# Editing a nanobody against a bacterial DUF6968 protein

The target was a bacterial DUF6968 domain-containing protein.

Target sequence: MKKTLVTARFDVVNPEGEQLRLKIAIYRPRPDTRSANGDYRCKVKLAGLRDKTFIHGIDALQALSLALAFVESELRAFSDAGWQFYQPGCADQPVDISACYFPML

Starting nanobody, numbered sequentially along the chain: QVQLVQSGGGLVQAGGSLRLSCAASVRGSRIQIMGWYRQAPGKQRELVADISYDGTPNYADSGKGRFTISRDNAKNTVYLQMNRLKPEDTAVYYCHAFLLSGGVEVAWGQGTQVTVSS

Structure prediction before any mutation:
């Protein structure tokens, strides 16, 4: 049984007013039994889009790090398509995904 | 910069089949996710299917049971077999890849038209 590590939820609204509940789950990285090199894989779920996606790394840290980068790239794709993010159930509380979740150092 | 070279597509009658291919111009880098999106006229781009490096597929409901995604990691190529095509499958299909190549990179193909006539 894979253990969920973190989750997040957002309401997203496109310029035409369509609304979607986006649910994100990132799971604990685990050894990939299919890998000849002892790699790890990290499951990512973006409900409404992807049920299971695996990001691979040479160890658990890299698999998790790249899984976070994958989530960021997917959320940016929503933003680039004109979708606005909100806290769930709070249509008057917009969220700046880049500033709040993926700040540049 | 990774280039994605798409092939396949075209015009087919309803009930027919097509196979799309997409090859990535990258050496020595693992492509984490490869897959396909589509965009029909007047609609938002939507996921069709993608496939993780280990061969685990993910399918959108629109093509589930009719479409099969696969990849050849040695060639950095992804394939989409589309069977029992319907007119509503008519769209421009875009190859997509997520990888680490000096940094995190997301790449898109130029698109190929699929037209399914009734």
């Amino acid at each position: 049984m894979k253990k969920t590590l973190v989750t997040a939820r957002f309401d997203v609204v496109n310029p035409e007013g369509e609304q979607l509940r986006l649910k994100i789950a990132i799971y604990r990285p685990r050894p990939d039994t299919r890998s000849a090199n002892g790699d790890y894989r990290c499951k990512v779920k973006l409900a409404g889009l992807r049920d299971k996606t695996f990001i691979h790394g040479i160890d658990a840290l890299q698999a998790l790090s790249l899984a976070l980068a994958f989530v960021e790239s997917e959320l940016r794709a929503f933003s680039d398509a004109g979708w606005q993010f909100y806290q769930p159930g709070c249509a008057d509380q917009p969220v700046d995904i880049s500033a709040c979740y993926f700040p540049m150092l | 910069q990774v280039q994605l070279v798409q092939s396949g597509g075209g015009l087919v009658q309803a009930g027919g089949s097509l196979r799309l291919s997409c090859a990535a111009s990258v050496r020595g880098s693992r492509i984490q996710i490869m897959g396909w999106y589509r965009q029909a006229p007047g609609k938002q781009r939507e996921l069709v299917a993608d496939i993780s490096y280990d061969g685990t597929p993910n399918y959108a409901d629109s093509g589930k049971g009719r479409f099969t995604i696969s990849r050849d990691n040695a060639k950095n190529t992804v394939y989409l077999q589309m069977n029992r095509l319907k007119p509503e499958d008519t769209a421009v299909y875009y190859c997509h890849a997520f990888l680490l190549s000096g940094g995190v990179e997301v790449a898109w193909g130029q698109g190929t038209q699929v037209t399914v006539s009734s």

All structures and changes in binding described here were computed predictions, not experimental observations.

## Mutant 1

With valine in place of Arg30 and asparagine in place of Asp54, the nanobody ranked lower than the starting design, the initial baseline. In CDR1, Arg30 had formed a salt bridge with target Asp39, while Asp54 in CDR2 had paired with target Arg34 and Arg41. The mutant could not be placed reliably, but both edits removed a complementary charge, a plausible cause of the decline.

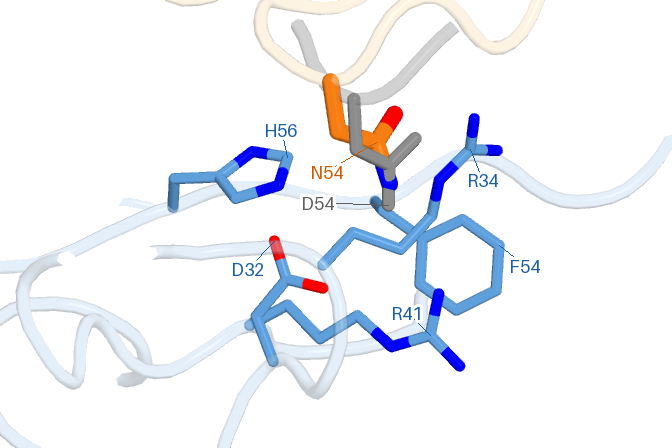
Asparagine in place of Asp54 near target Arg34 and Arg41, with the old side chain gray, the new one orange and target residues blue. These views use one predicted model apiece and draw its polar contacts as dashes; the text counts only contacts that most of the models share.

## Mutant 2

Histidine in place of Asp50 and tyrosine in place of Asn58 were together predicted to be deleterious. Both original CDR2 residues had rested against target Arg50, with Asp50 supplying a salt bridge and Asn58 also hydrogen bonding to the backbone of target Asp51. No dependable structure emerged, so lost charge pairing and crowding by the rings remained conjectures.

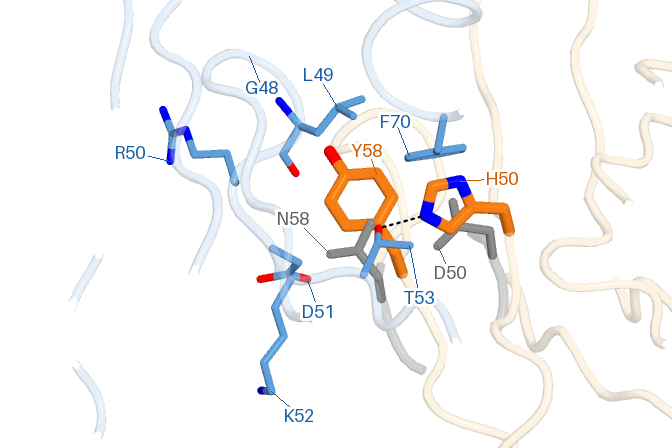
Histidine in place of Asp50 and tyrosine in place of Asn58, near target Arg50 and Asp51.

## Mutant 3

Phenylalanine in place of Ser52 and threonine in place of Val104 made predicted affinity fall sharply. Ser52 had hydrogen bonded to the backbone of target Phe54, on a strand, and Val104 in CDR3 had touched target Ala69, on a helix. A large ring may not have fitted so near the strand, although the mutant's placement was uncertain and either edit could have been responsible.

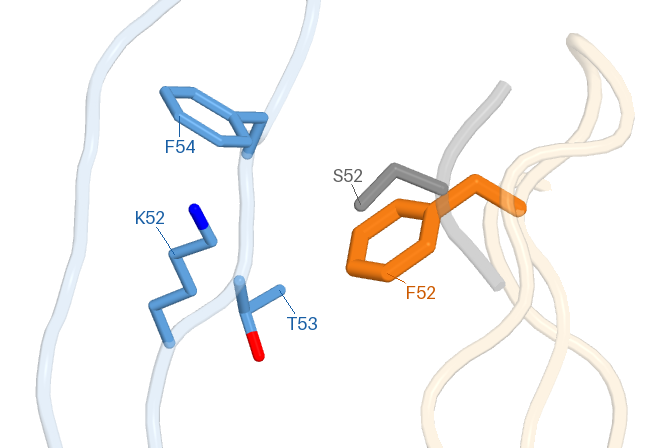
Phenylalanine in place of Ser52, beside target Lys52, Thr53 and Phe54.

## Mutant 4

A mutant with leucine in place of Ser101 and aspartate in place of Gly102 ranked higher and became the baseline. Neither CDR3 position touched the target consistently, before or after, and binder Tyr53 lost its packing against target His56. The contacts did not explain the gain.

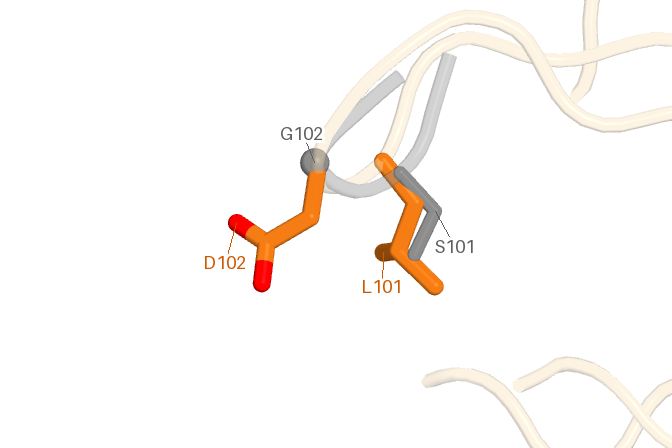
Leucine in place of Ser101 and aspartate in place of Gly102, with no target residue close enough to draw.

## Mutant 5

With valine in place of Ser29 and asparagine in place of Gln32, predicted affinity rose, and both CDR1 edits were kept. Position 29 had no lasting contact in either form. Asn32, a shorter amide, preserved the packing against target Ile55 and His56 and the hydrogen bond to the latter's backbone. Binder Tyr53 regained target His56, while binder Phe98 lost target Ser73. These small shifts left the source of the gain unclear.

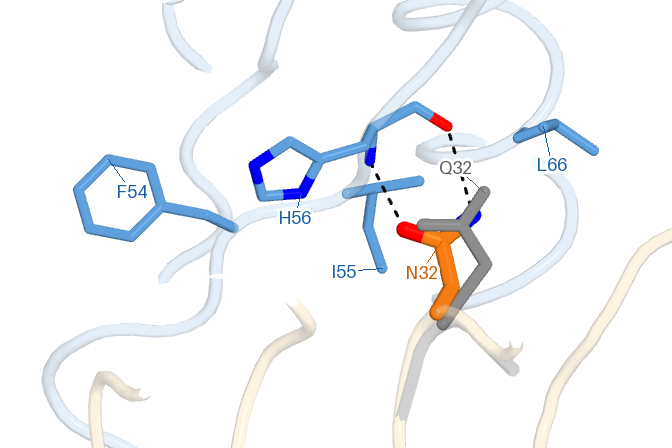
Asparagine in place of Gln32, beside target Ile55 and His56.

## Mutant 6

Leucine in place of Phe98, combined with phenylalanine in place of Leu100, scored far below the baseline. In CDR3, Leu98 still reached target Phe70 but no longer Ala69, and Phe100 met target Leu66 as leucine had. Binder Ile33 also lost target Phe70, and framework Gln44 lost its hydrogen bond to the backbone of target Ala81. Since the exchange conserved overall hydrophobicity, this helical surface appeared sensitive to shape.

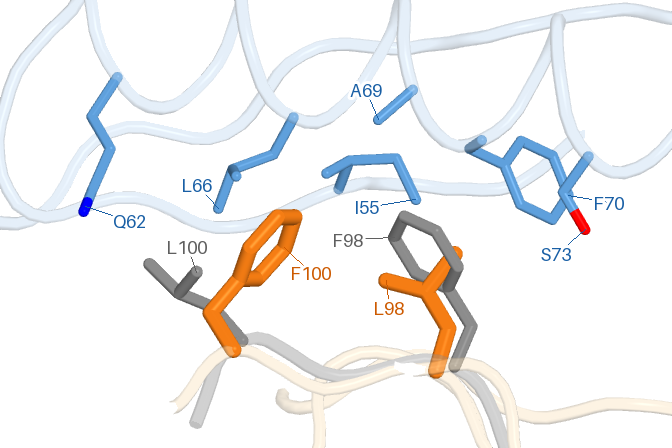
Leucine in place of Phe98 and phenylalanine in place of Leu100, near target Leu66, Ala69 and Phe70.

## Mutant 7

Tryptophan in place of Ile33 and lysine in place of Tyr53 were predicted to be strongly deleterious as a pair. Trp33 kept isoleucine's contacts with target Thr53, Ile55 and Phe70, adding packing against target Arg50 and a hydrogen bond to Thr53. Lys53 formed a salt bridge with target Asp39, but binder Arg30 lost both that partner and target His56, and binder Asn32 lost target Ile55. The new contacts may have displaced more valuable ones.

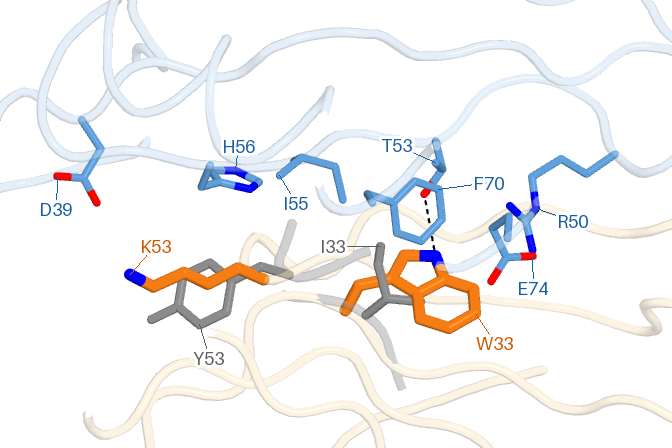
Tryptophan in place of Ile33 and lysine in place of Tyr53, near target Asp39, Thr53, His56 and Phe70.

## Mutant 8

With leucine in place of Phe98 and tyrosine in place of Leu100, the design ranked far lower. The original residues had covered target Leu66, Ala69 and Phe70; their replacements could not be positioned with confidence. The result resembled mutant 6, but both contained Leu98, so neither separated the cost of removing one ring from that of adding another.

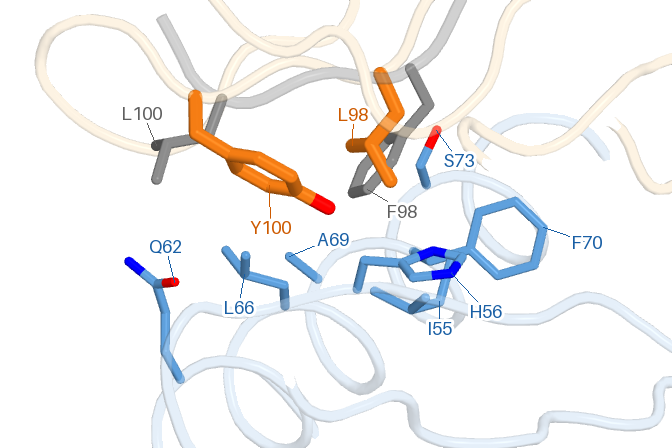
Leucine in place of Phe98 and tyrosine in place of Leu100, near target Leu66, Ala69 and Phe70.

## Mutant 9

Given serine in place of Arg30 and lysine in place of Leu100, the nanobody scored below the baseline. Arg30 had paired with target Asp39 and lain against target His56 and Gly57, whereas Ser30 held no steady contact. Lys100 still touched target Leu66, presumably through its hydrocarbon stem. Both the missing salt bridge and a charge beside a nonpolar surface were possible costs.

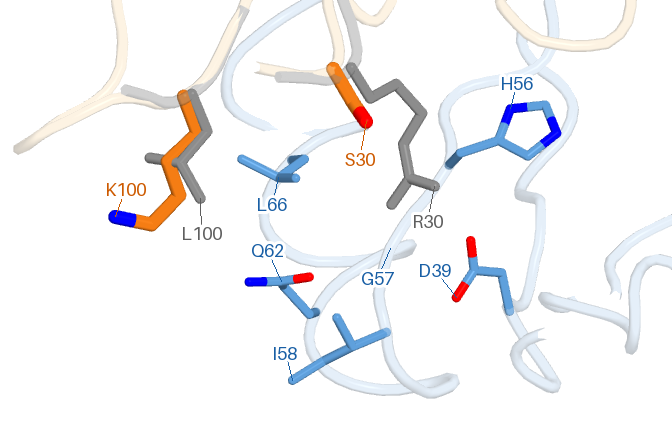
Serine in place of Arg30 and lysine in place of Leu100, near target Asp39, His56 and Leu66.

## Mutant 10

Valine in place of Arg30, with phenylalanine in place of Leu100, caused predicted affinity to fall. Val30 kept none of arginine's contacts, while Phe100 stayed against target Leu66 and binder Gln44 lost its bond to target Ala81. Neither serine nor valine had reproduced the role of Arg30, suggesting a need for reach and positive charge.

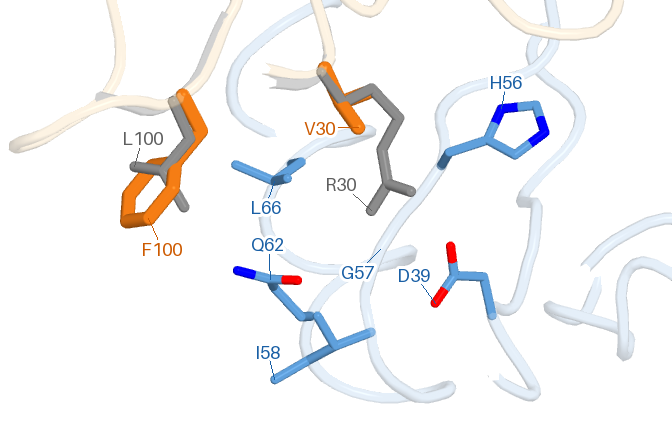
Valine in place of Arg30 and phenylalanine in place of Leu100, near target Asp39, His56 and Leu66.

## Mutant 11

The combination of tyrosine in place of Asp50 and serine in place of Thr56 ranked lower. Tyr50 hydrogen bonded to target Thr53 and met target Phe70, but the salt bridge to target Arg50 disappeared, as did the hydrogen bond from framework Tyr37 to that arginine. Ser56, lacking threonine's methyl group, retained target Phe54 but lost Lys52. The new aromatic contacts apparently did not repay these losses.

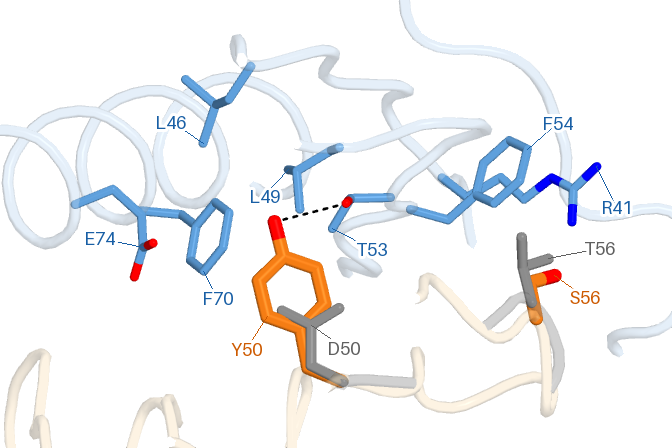
Tyrosine in place of Asp50 and serine in place of Thr56, near target Thr53, Phe54 and Phe70.

## Mutant 12

Introducing leucine in place of Asp54 and aspartate in place of Pro57 was predicted to be deleterious. Leu54 lay against target Asp32, Ser35 and His56 but could not form the salt bridges to target Arg34 and Arg41. Pro57 had only grazed target Lys52, and Asp57 found no stable partner. Binder Arg30, Asn32 and Ile33 also shed some packing. Despite new hydrogen bonds elsewhere, lost charge pairing seemed a likely contributor.

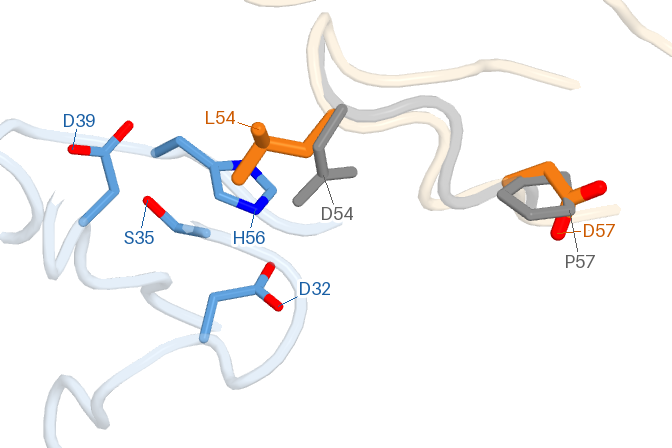
Leucine in place of Asp54 and aspartate in place of Pro57, with the old binder overlaid on the new pose and target Asp32, Ser35, Asp39 and His56 drawn.

## Mutant 13

Alanine in place of Pro57 and glutamine in place of Glu105 were jointly predicted to be beneficial, and both entered the baseline. Ala57 gave up proline's marginal contact with target Lys52, and position 105 in CDR3 had no persistent partner with either residue. Altered backbone freedom or net charge might have helped, but the contacts offered no explanation.

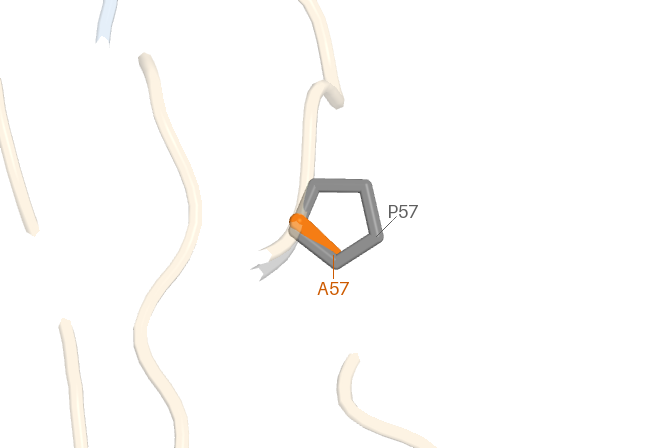
Alanine in place of Pro57, with no target residue near enough to show.

## Mutant 14

With glycine in place of Tyr53 and tyrosine in place of Leu100, predicted affinity fell steeply. Tyr53 had packed against target His56, which glycine scarcely reached, and binder Arg30 lost that histidine too. Tyr100 remained on target Leu66. Uncovering the histidine probably contributed, though a more flexible CDR2 or extra bulk at position 100 could also have mattered.

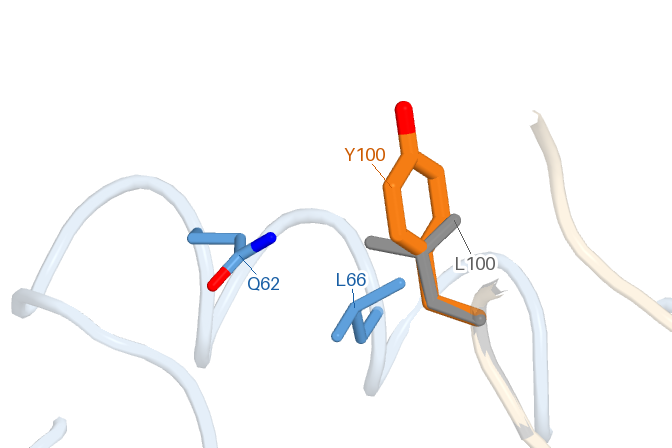
Tyrosine in place of Leu100, beside target Gln62 and Leu66.

## Mutant 15

A mutant carrying serine in place of Tyr53 and glutamate in place of Asp54 scored far below the baseline. Ser53 exchanged packing against target His56 for a hydrogen bond, and Glu54 formed salt bridges with target Arg34 and Arg41. However, binder Ser52 lost both its packing and its backbone hydrogen bond with target Phe54. Conserving charge was not enough: the longer acid or the missing ring may have unseated CDR2 from the strand.

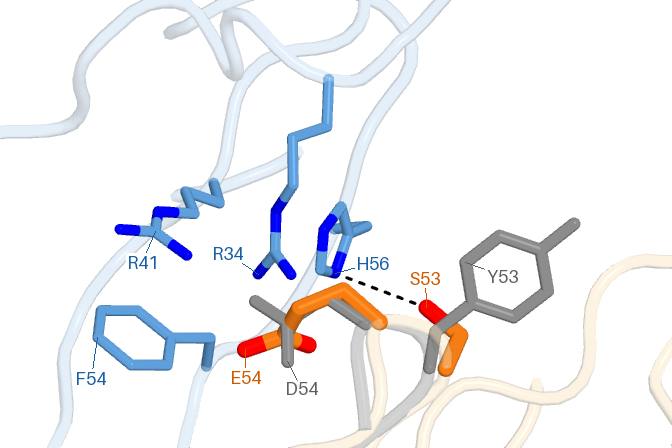
Serine in place of Tyr53 and glutamate in place of Asp54, near target Arg34, Arg41, Phe54 and His56.

## Mutant 16

Methionine in place of Ile33, paired with alanine in place of Ser52, ranked much lower. Met33 reached target Thr53 and Phe70 but missed Ile55. Without a hydroxyl, Ala52 lost the hydrogen bond to the backbone of target Phe54 and only brushed the strand, while binder Asn58 lost its bond to target Thr53. Isoleucine's branching and serine's hydroxyl both plausibly supported the original fit.

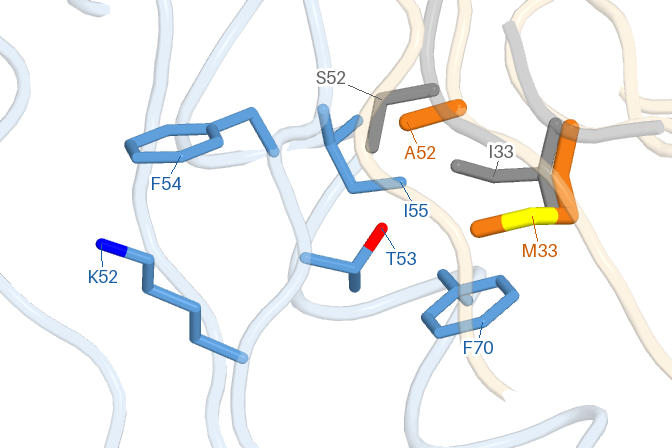
Methionine in place of Ile33 and alanine in place of Ser52, near target Thr53, Phe54, Ile55 and Phe70.

## Mutant 17

Serine in place of Arg30 with isoleucine in place of Thr56 was predicted to be highly deleterious. Ser30 again lost target Asp39 and His56, and Ile56 kept target Phe54 but not Lys52. Packing of binder Ile33 on target Thr53 and of binder Asp50 on target Arg50 also vanished, suggesting that the disturbance spread beyond the edited sites.

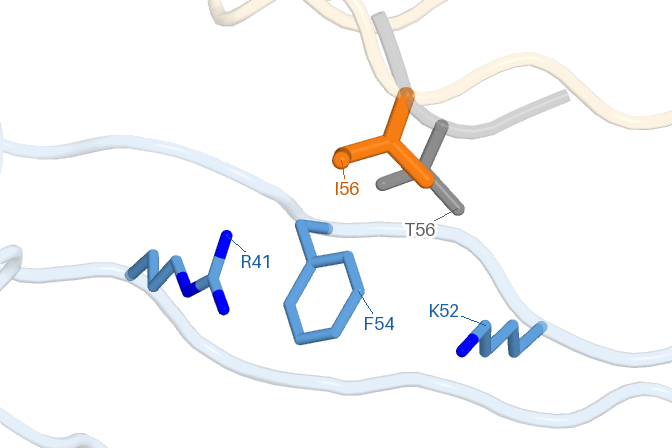
Isoleucine in place of Thr56, near target Arg41, Lys52 and Phe54.

## Mutant 18

With serine in place of Asn32 and tryptophan in place of Thr56, the design scored below the baseline. Ser32 retained target Ile55 but lost its packing and hydrogen bond with target His56. Trp56 kept threonine's partners and added a hydrogen bond to the backbone of target Lys52, yet binder Ser52 and Asn58 lost their bonds to target Phe54 and Thr53, respectively. Serine may have been too short, and tryptophan too bulky for its neighbours.

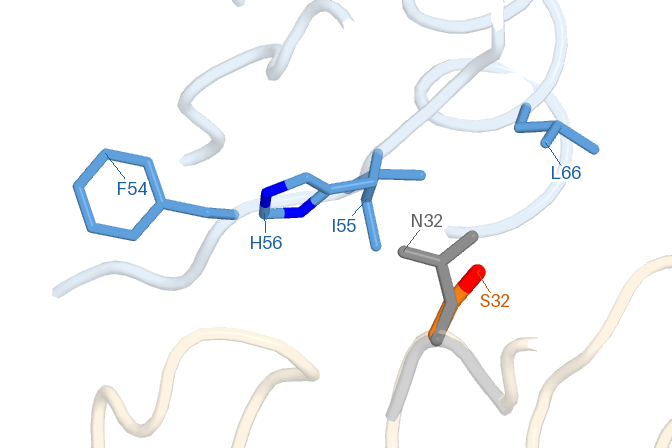
Serine in place of Asn32, beside target Ile55 and His56.

## The best design and what the target favored

Mutant 13 was the best design and ranked far higher than the start. It carried valine in place of Ser29, asparagine in place of Gln32, alanine in place of Pro57, leucine in place of Ser101, aspartate in place of Gly102 and glutamine in place of Glu105.

Final sequence: QVQLVQSGGGLVQAGGSLRLSCAASVRGVRINIMGWYRQAPGKQRELVADISYDGTANYADSGKGRFTISRDNAKNTVYLQMNRLKPEDTAVYYCHAFLLLDGVQVAWGQGTQVTVSS

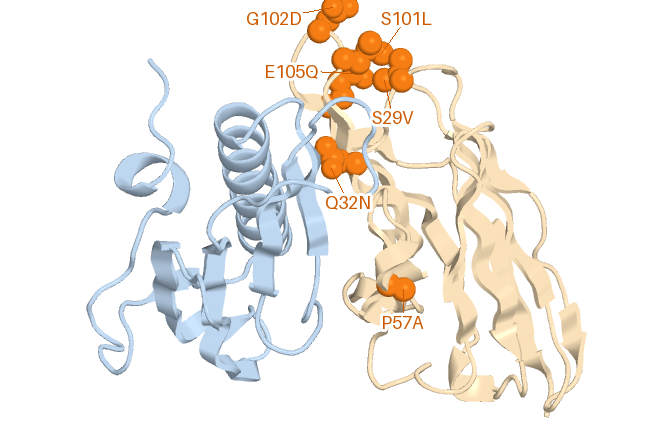
The final complex, with the target pale blue, the binder pale orange and side chains differing from the start as orange spheres.

The final interface was modelled with confidence, although paired edits left each position's preference an inference. The predictions favored complementary charges: a long, positive Arg30 for target Asp39, and short acids, Asp50 and Asp54, for target Arg50 and Arg41. Along the target strand and adjoining loop, they favored compact hydrogen-bonding residues at binder Asn32, Ser52 and Asn58, with aromatic Tyr53 against target His56 and modestly sized Thr56 against target Lys52 and Phe54. The hydrophobic surface of target Ile55, Leu66, Ala69 and Phe70 suited the binder's branched Ile33, aromatic Phe98 and aliphatic Leu100 and Val104. Framework Tyr37, Gln44 and Leu47 added contacts but were never edited.

The predictions disfavored removing paired charges, moving the ring from position 98 to 100, and gaining new contacts at the expense of established ones. They favored preserving the central interface, shortening the amide at position 32 without losing its partners, and otherwise editing positions with little or no target contact.